The target is a Roadblock/LAMTOR2 domain-containing protein from Methanobacteriaceae.

Target sequence: MDKKEINIYLKQLVEGTQSNINGILIIQKNGQIINSVLPDQIDAQKISLFGTILVGSGERACDELNKGKLKQVMVGGDFGKIIFISNGDDEFLGALVPFETNYDDVLIELEIIAALINTLN

Starting nanobody, numbered sequentially along the chain: QVQLVESGGGSVQAGGSLRLSCVASGDTSSIQTVGWFRQAPGKEREGVAALFPLVGITYYADSVKGRFTVSLDNAKNTVYLQMNSLKPEDTALYYCAASTRLSLYSFLGQNIDYWGQGTQVTVSA

Backbone model:
């Protein structure tokens, strides 16, 4: 699966009736967006900025508190959650979901996407 | 055309173990996800376990985590479900399933391309 096929897969996942994932991003830790599938009103650059800050802060917290390498960050608001997961040293993935979504299932789907990306590289 | 044939079902007392087998035959090259569903009487069919061989990821329903293990023998085109510490609530008709899509949501949302006919598991108190 190449980069165009990954984007098609992400679109199908976000647009599918069975998932509660409203948006997905693949972001390098320098802030560069590799892929994104988002609602039209959502600014991908702002999510990249917030994700870089949250992931960087989480990494420092895990290191300072001896929790090991960062695996995930979740930020919950009244109307939804933003979930980031690490993918190696240089990337993280983000997902936008409704608040009631089963976040364990979202984490598994993000792990599948991450593993697919790493297999193709 | 893929055919899935389950075996290994039966009756067991609570706390016991069973191993289900599912032999796949035909053109299996397009299969991306394999796994197990179950349906208890009067209930909806639910996903139990999945394996995503290309990426090496497994999924388990919360009710079976730590008790069930899914595995694949590529040489035999056989997927297994090892069921330990069985409980009466595990009583159900168990189905082998396969999908050509690589996604947990597609698999659990019943974008299933192939179903087995099912094997009965009965767990008595």

All structures and binding outcomes here are computed predictions, not measurements.

## Variant 1: Y105F

Should I expect Y105F to boost binding?

Result: No, expect a steep decline from the starting design, which serves as the template (the best design so far). The binder's Y105, in CDR3, lies against target L13, S19, I21, D105 and E109 and hydrogen-bonds to the backbone of V106. Phenylalanine lacks the hydroxyl, and the variant cannot be placed reliably on the target. The hydroxyl may help anchor the loop in this template.

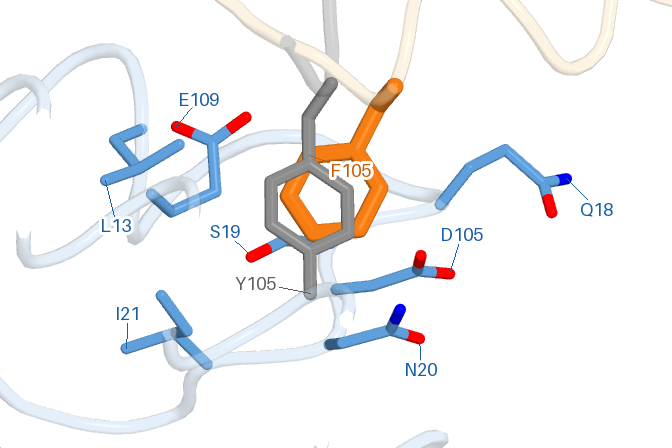
Y105F near target L13, I21, D105 and E109, with the old side chain gray, the new one orange and target residues blue. Only one of the repeated predictions is pictured each time, with dashes for its possible hydrogen bonds; some don't hold up in repeat predictions, and the text doesn't count them.

## Variant 2: V55I

Is this binder improved by V55I?

Result: It appears not; predicted binding worsens greatly. V55, in CDR2, rests on target A115 and L116. Isoleucine keeps A115 but trades L116 for I112, suggesting that one extra carbon spoils the fit against this helix. A potentially repulsive approach between binder D62 and target D104 also disappears, without rescuing the variant.

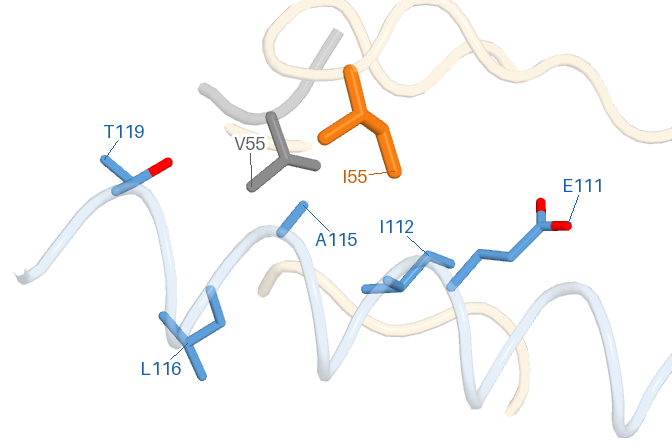
V55I near target I112, A115 and L116.

## Variant 3: L54V

In the computational model, does L54V tighten or loosen the complex?

Result: It loosens the complex. L54, in CDR2, only grazes target L116 and T119, and the shorter valine makes no lasting contact. Binder Y105 also loses its contact with target L13 and its backbone hydrogen bond to E109, so this peripheral leucine may help seat the whole binder.

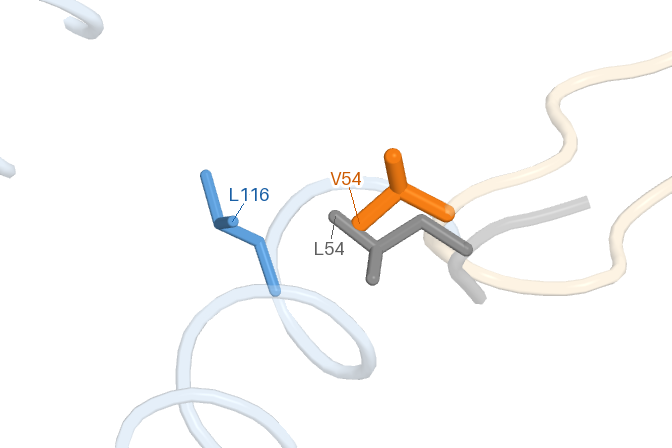
L54V near target L116.

## Variant 4: S103F

Should I expect S103F to strengthen binding?

Result: No, expect a sharp drop. S103, in CDR3, touches target Y9 and hydrogen-bonds to E109. With phenylalanine, no dependable binding arrangement emerges. The ring cannot supply that side-chain hydrogen bond and is probably too bulky.

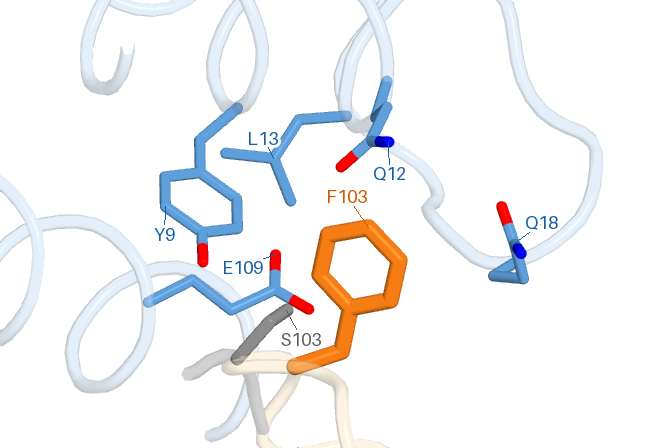
S103F near target Y9, L13 and E109.

## Variant 5: L102I

Does L102I improve this binder?

Result: It appears not; modelled binding is far weaker. L102, in CDR3, nestles against target I112 and L116 while its backbone hydrogen-bonds to Y9. The isoleucine variant has no trustworthy placement. Both residues are equally large and hydrophobic, so branching next to the backbone is the likely problem.

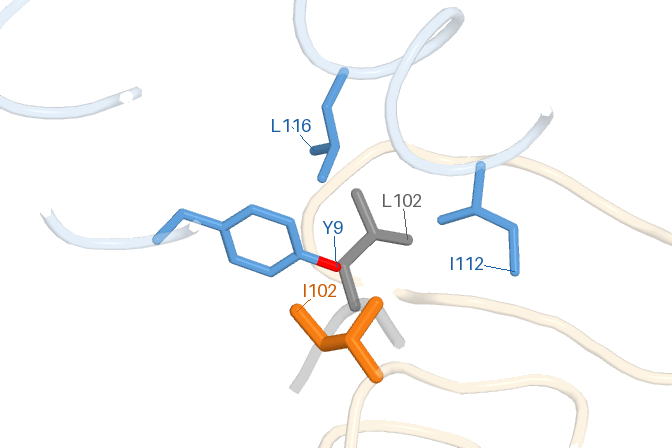
L102I near target Y9, I112 and L116.

## Variant 6: L104P

Does L104P tighten or loosen the modelled complex?

Result: It loosens it greatly. L104, in CDR3, lies across target D105 and I108 and makes a backbone hydrogen bond to E109. With proline, the binder's position becomes uncertain. Proline gives up leucine's reach and its backbone NH, and either loss could unsettle the loop.

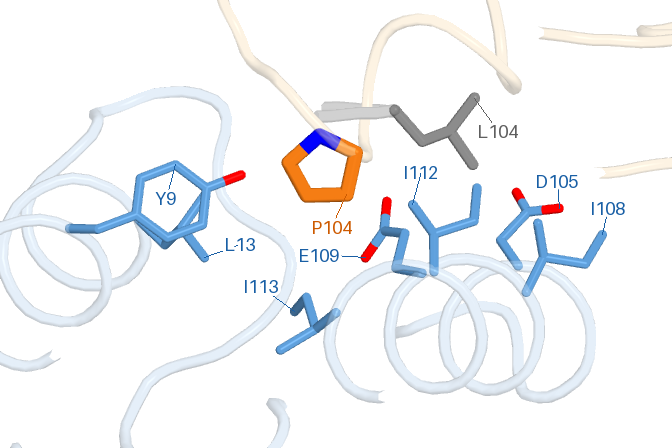
L104P near target D105, I108 and E109.

## Variant 7: L108F

Should I expect a boost from L108F?

Result: No, expect much weaker binding. L108, in CDR3, just brushes target D105, yet phenylalanine leaves the complex without a reliable arrangement. So light a contact does not explain this; the leucine may support the loop's own shape.

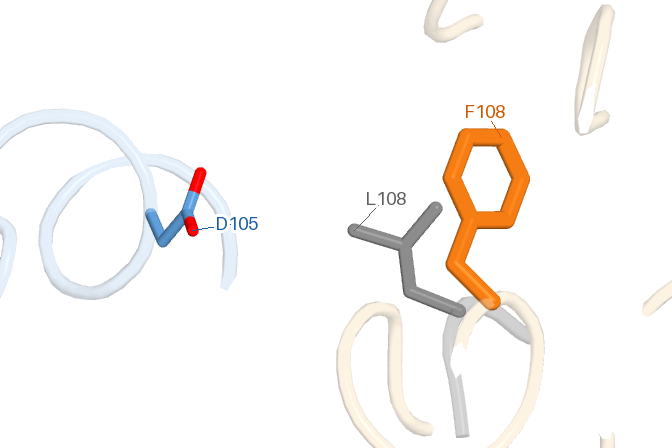
L108F near target D105.

## Variant 8: L108Y

Is the binder improved by L108Y?

Result: It appears not; predicted binding falls steeply. Tyrosine could in principle hydrogen-bond to target D105, which leucine only skims, but again no convincing placement emerges. With or without a hydroxyl, an aromatic ring seems to fit poorly here.

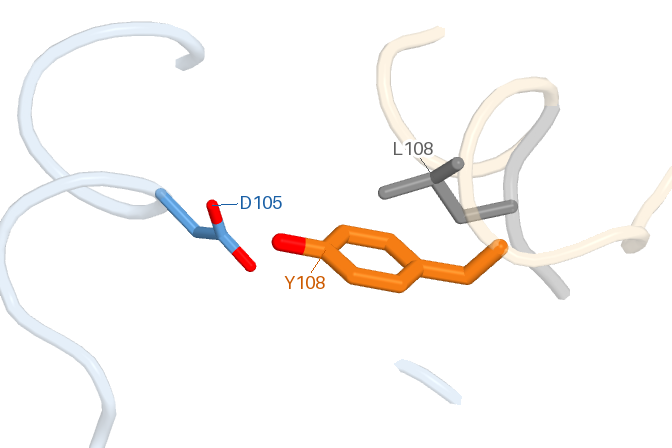
L108Y near target D105, with the variant laid onto the earlier design's pose.

## Variant 9: I57Q

In the model, does I57Q tighten or loosen the complex?

Result: It loosens it considerably. I57, in CDR2, sits against target E111 and I112. Glutamine replaces that packing with a hydrogen bond to E111, and the binder shifts. Binder V55 leaves target L116, binder Y105 loses its bond to target V106, and binder D62 moves away from target D104. The new polar bond appears a poor exchange for hydrophobic cover over I112.

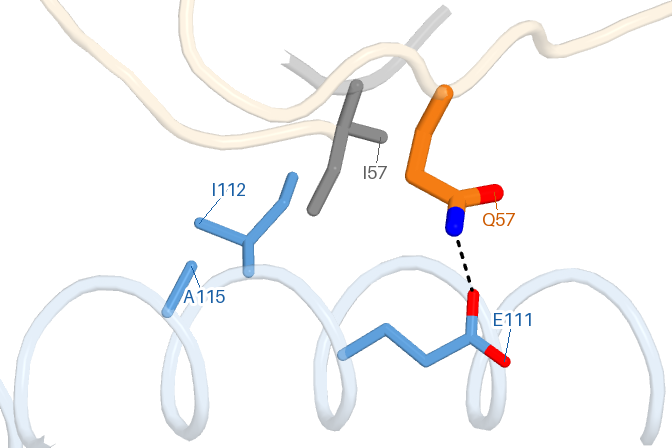
I57Q near target E111, I112 and A115.

## Variant 10: Q110G

Should I expect Q110G to boost binding?

Result: Yes, a boost is likely, and this variant becomes the template. Neither glutamine nor glycine at this CDR3 position keeps a steady contact with the target, while binder Y105 loses its contacts with target L13 and S19. The contacts do not explain the gain. Glycine allows backbone angles that other residues disfavor, which may let the loop settle differently.

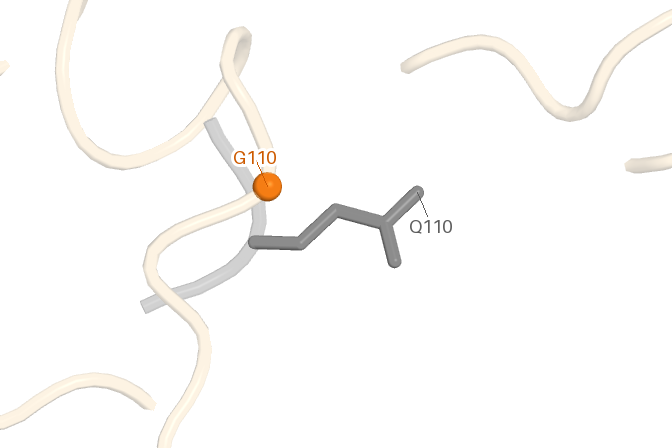
Q110G, with no target residue close enough to be drawn.

## Variant 11: Y59N

Is the Q110G template improved by Y59N?

Result: It appears not; predicted binding worsens sharply. Y59, in CDR2, leans on target I108, which the small, polar asparagine hardly reaches. The broad ring probably provides nonpolar cover that asparagine cannot.

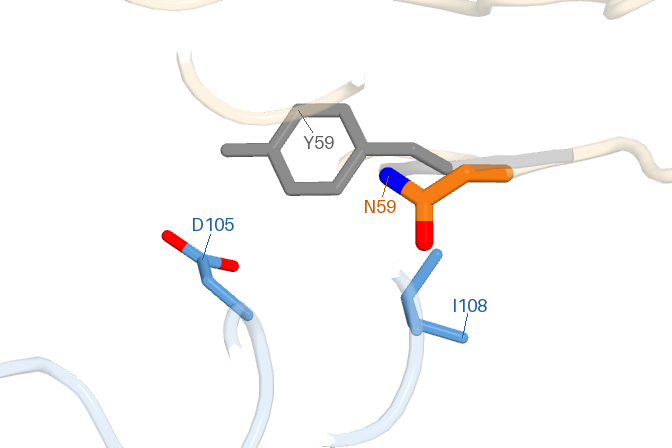
Y59N near target D105 and I108.

## Variant 12: Y59R

Does Y59R tighten or loosen the computed complex?

Result: It loosens it greatly. Arginine keeps tyrosine's contact with target I108 and adds a salt bridge to D105, so the contacts alone do not explain the decline. Together with Y59N, this suggests that the ring's shape or rigidity matters more than an exposed charge pair.

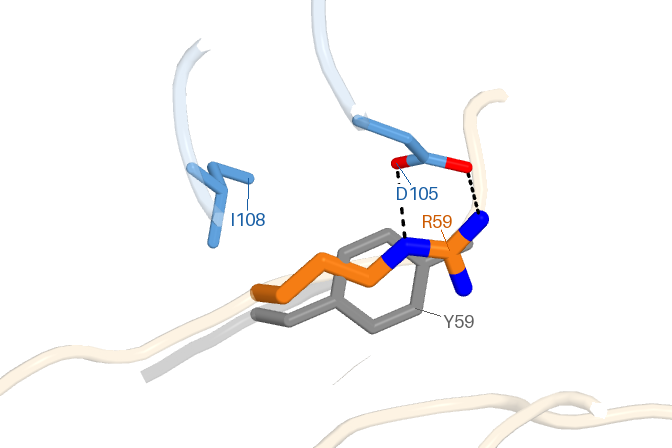
Y59R near target D105 and I108.

## Variant 13: L104R

Should I expect stronger binding from L104R?

Result: No, expect a large decline. Arginine might seem suited to the acidic target residues D105 and E109, but the variant finds no reliable placement. Leucine also covers target I108, and a long, charged side chain is probably a poor substitute there.

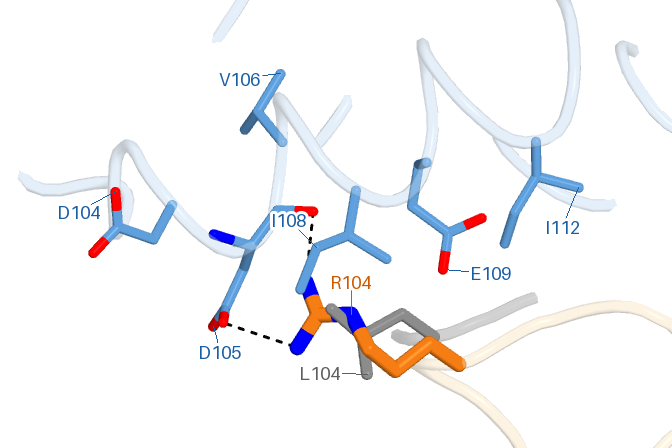
L104R near target D105, I108 and E109.

## Variant 14: S103H

Does S103H improve the template?

Result: It appears not; modelled binding worsens. Histidine touches target L13 but gives up serine's hydrogen bond to E109. Binder L102 gains contact with target Y9, while binder Y105 loses its packing against target E109. As with S103F, a ring seems less suitable than a small hydrogen-bonding group.

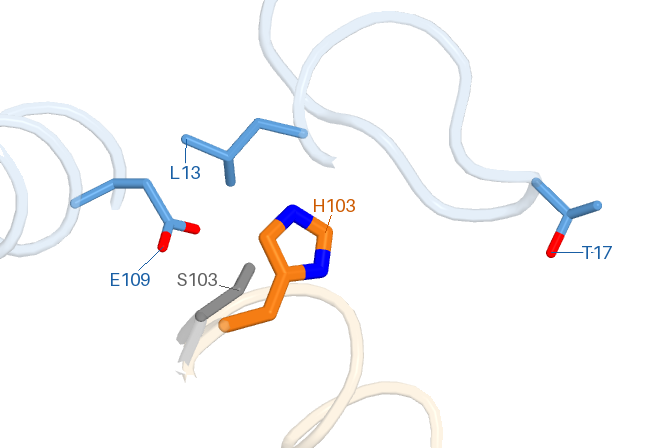
S103H near target L13, T17 and E109.

## Variant 15: L104F

In the model, does L104F tighten or loosen the complex?

Result: It loosens it substantially. Phenylalanine keeps leucine's contacts with target D105 and I108 and the backbone bond to E109, and adds packing against E109. However, binder Y105 leaves target N20 for L13, Q18 and S19. The larger ring may push its neighbor out of position, so extra contacts need not mean a better fit.

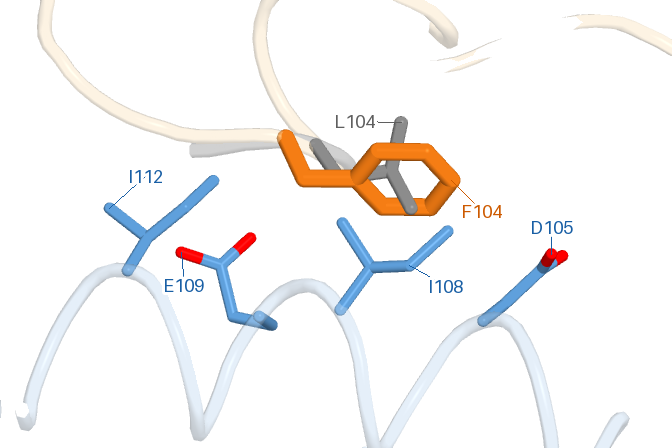
L104F near target D105, I108 and E109.

## Variant 16: Y105F

Should I expect Y105F to boost binding with Q110G in place?

Result: Yes, a boost is likely, and the template now carries Q110G+Y105F. Phenylalanine keeps tyrosine's contacts with target T17, N20, I21, D105, V106 and E109. It loses the hydrogen bond to V106 but gains contact with T101 and a backbone hydrogen bond to E109.

The same mutation fares far worse in variant 1, and only Q110G separates the two. The glycine may let the ring sit where the hydroxyl is no longer an asset.

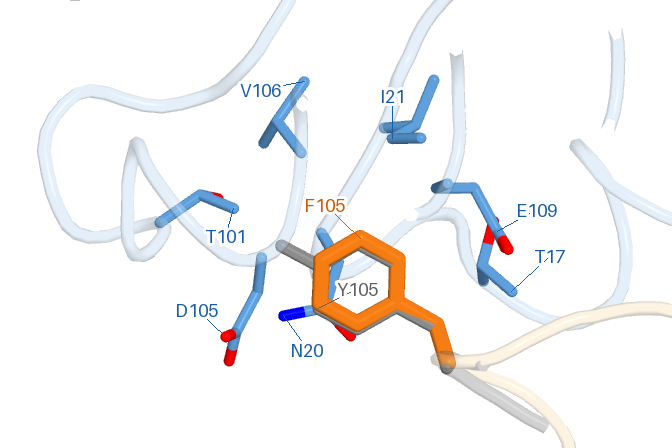
Y105F near target T17, N20, I21, T101, V106 and E109.

## Variant 17: V55T

Is this template improved by V55T?

Result: It appears not; predicted binding weakens. Threonine resembles valine in shape but swaps a methyl for a hydroxyl, and it keeps target A115 while losing L116. V55I also loses L116, so this spot seems to need both valine's size and its nonpolar character.

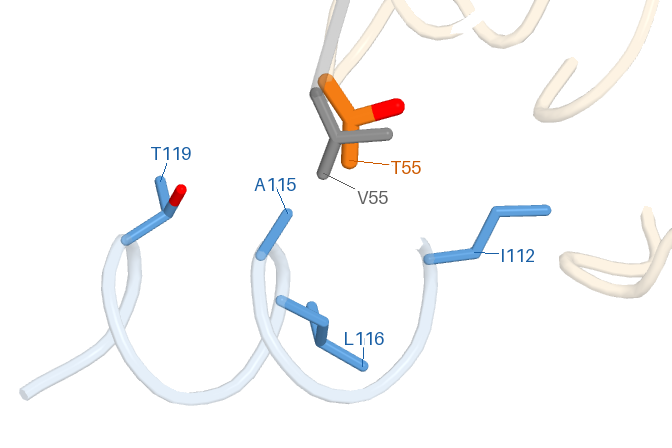
V55T near target A115 and L116.

## Variant 18: L104T

Does L104T tighten or loosen the modelled complex?

Result: It loosens it greatly. Leucine's contacts with target D105, I108 and E109 give way to an uncertain placement. Threonine is shorter and more polar, and probably covers I108 poorly. With proline, arginine and phenylalanine also faring badly, the site appears to select for leucine's particular shape.

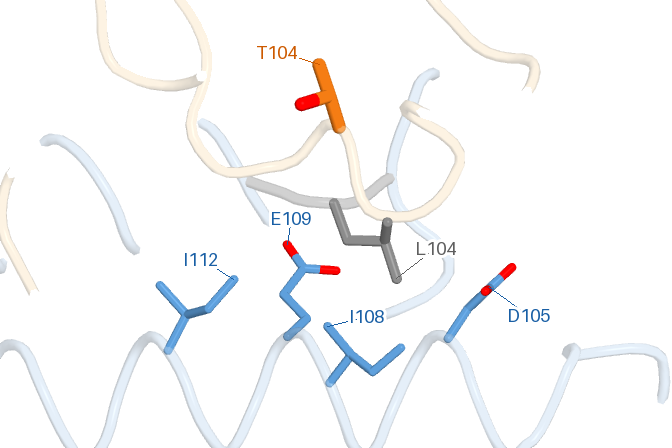
L104T near target D105, I108 and E109.

## Which design comes out best?

The best is Q110G+Y105F, which has a confidently modelled interface and is predicted to bind far better than the starting nanobody.

Final sequence: QVQLVESGGGSVQAGGSLRLSCVASGDTSSIQTVGWFRQAPGKEREGVAALFPLVGITYYADSVKGRFTVSLDNAKNTVYLQMNSLKPEDTALYYCAASTRLSLFSFLGGNIDYWGQGTQVTVSA

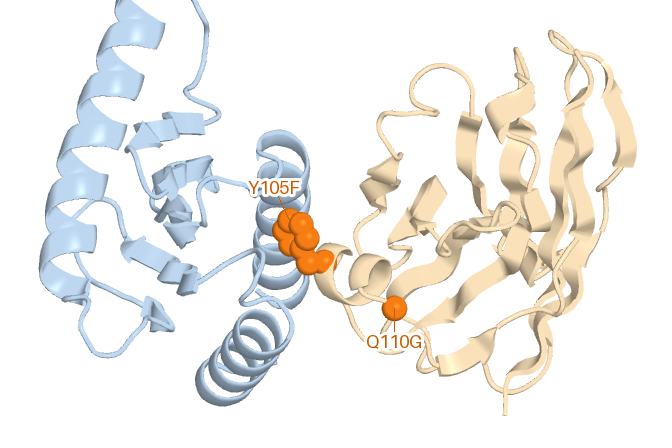
The final complex, with the target pale blue, the binder pale orange and the side chains that differ from the start as orange spheres.

## What does this target want from a binder?

The predictions favor closely fitted hydrophobic side chains along the target helix bearing I108, I112, A115 and L116. From CDR2, binder F52 and I57 cover target I112, and V55 meets A115 and L116. From CDR3, binder L102 covers target I112 and L116, and L104 covers I108.

The favored polar links are specific: the binder's L102 backbone bonds to target Y9, while its small S103 and the backbones of L104 and F105 bond to target E109. Binder position 105 suits an aromatic ring among target T17, N20, I21, T101 and V106. Phenylalanine is preferred there with glycine at binder position 110, and tyrosine with the original glutamine.

The predictions also favor keeping binder L54, Y59 and L108, although none is a main contact in the final complex. They argue against rings at binder positions 103, 104 and 108, against even conservative swaps at 55 and 102, and against replacing nonpolar or aromatic side chains with polar ones at 57, 59 and 104, even when a hydrogen bond or salt bridge is on offer.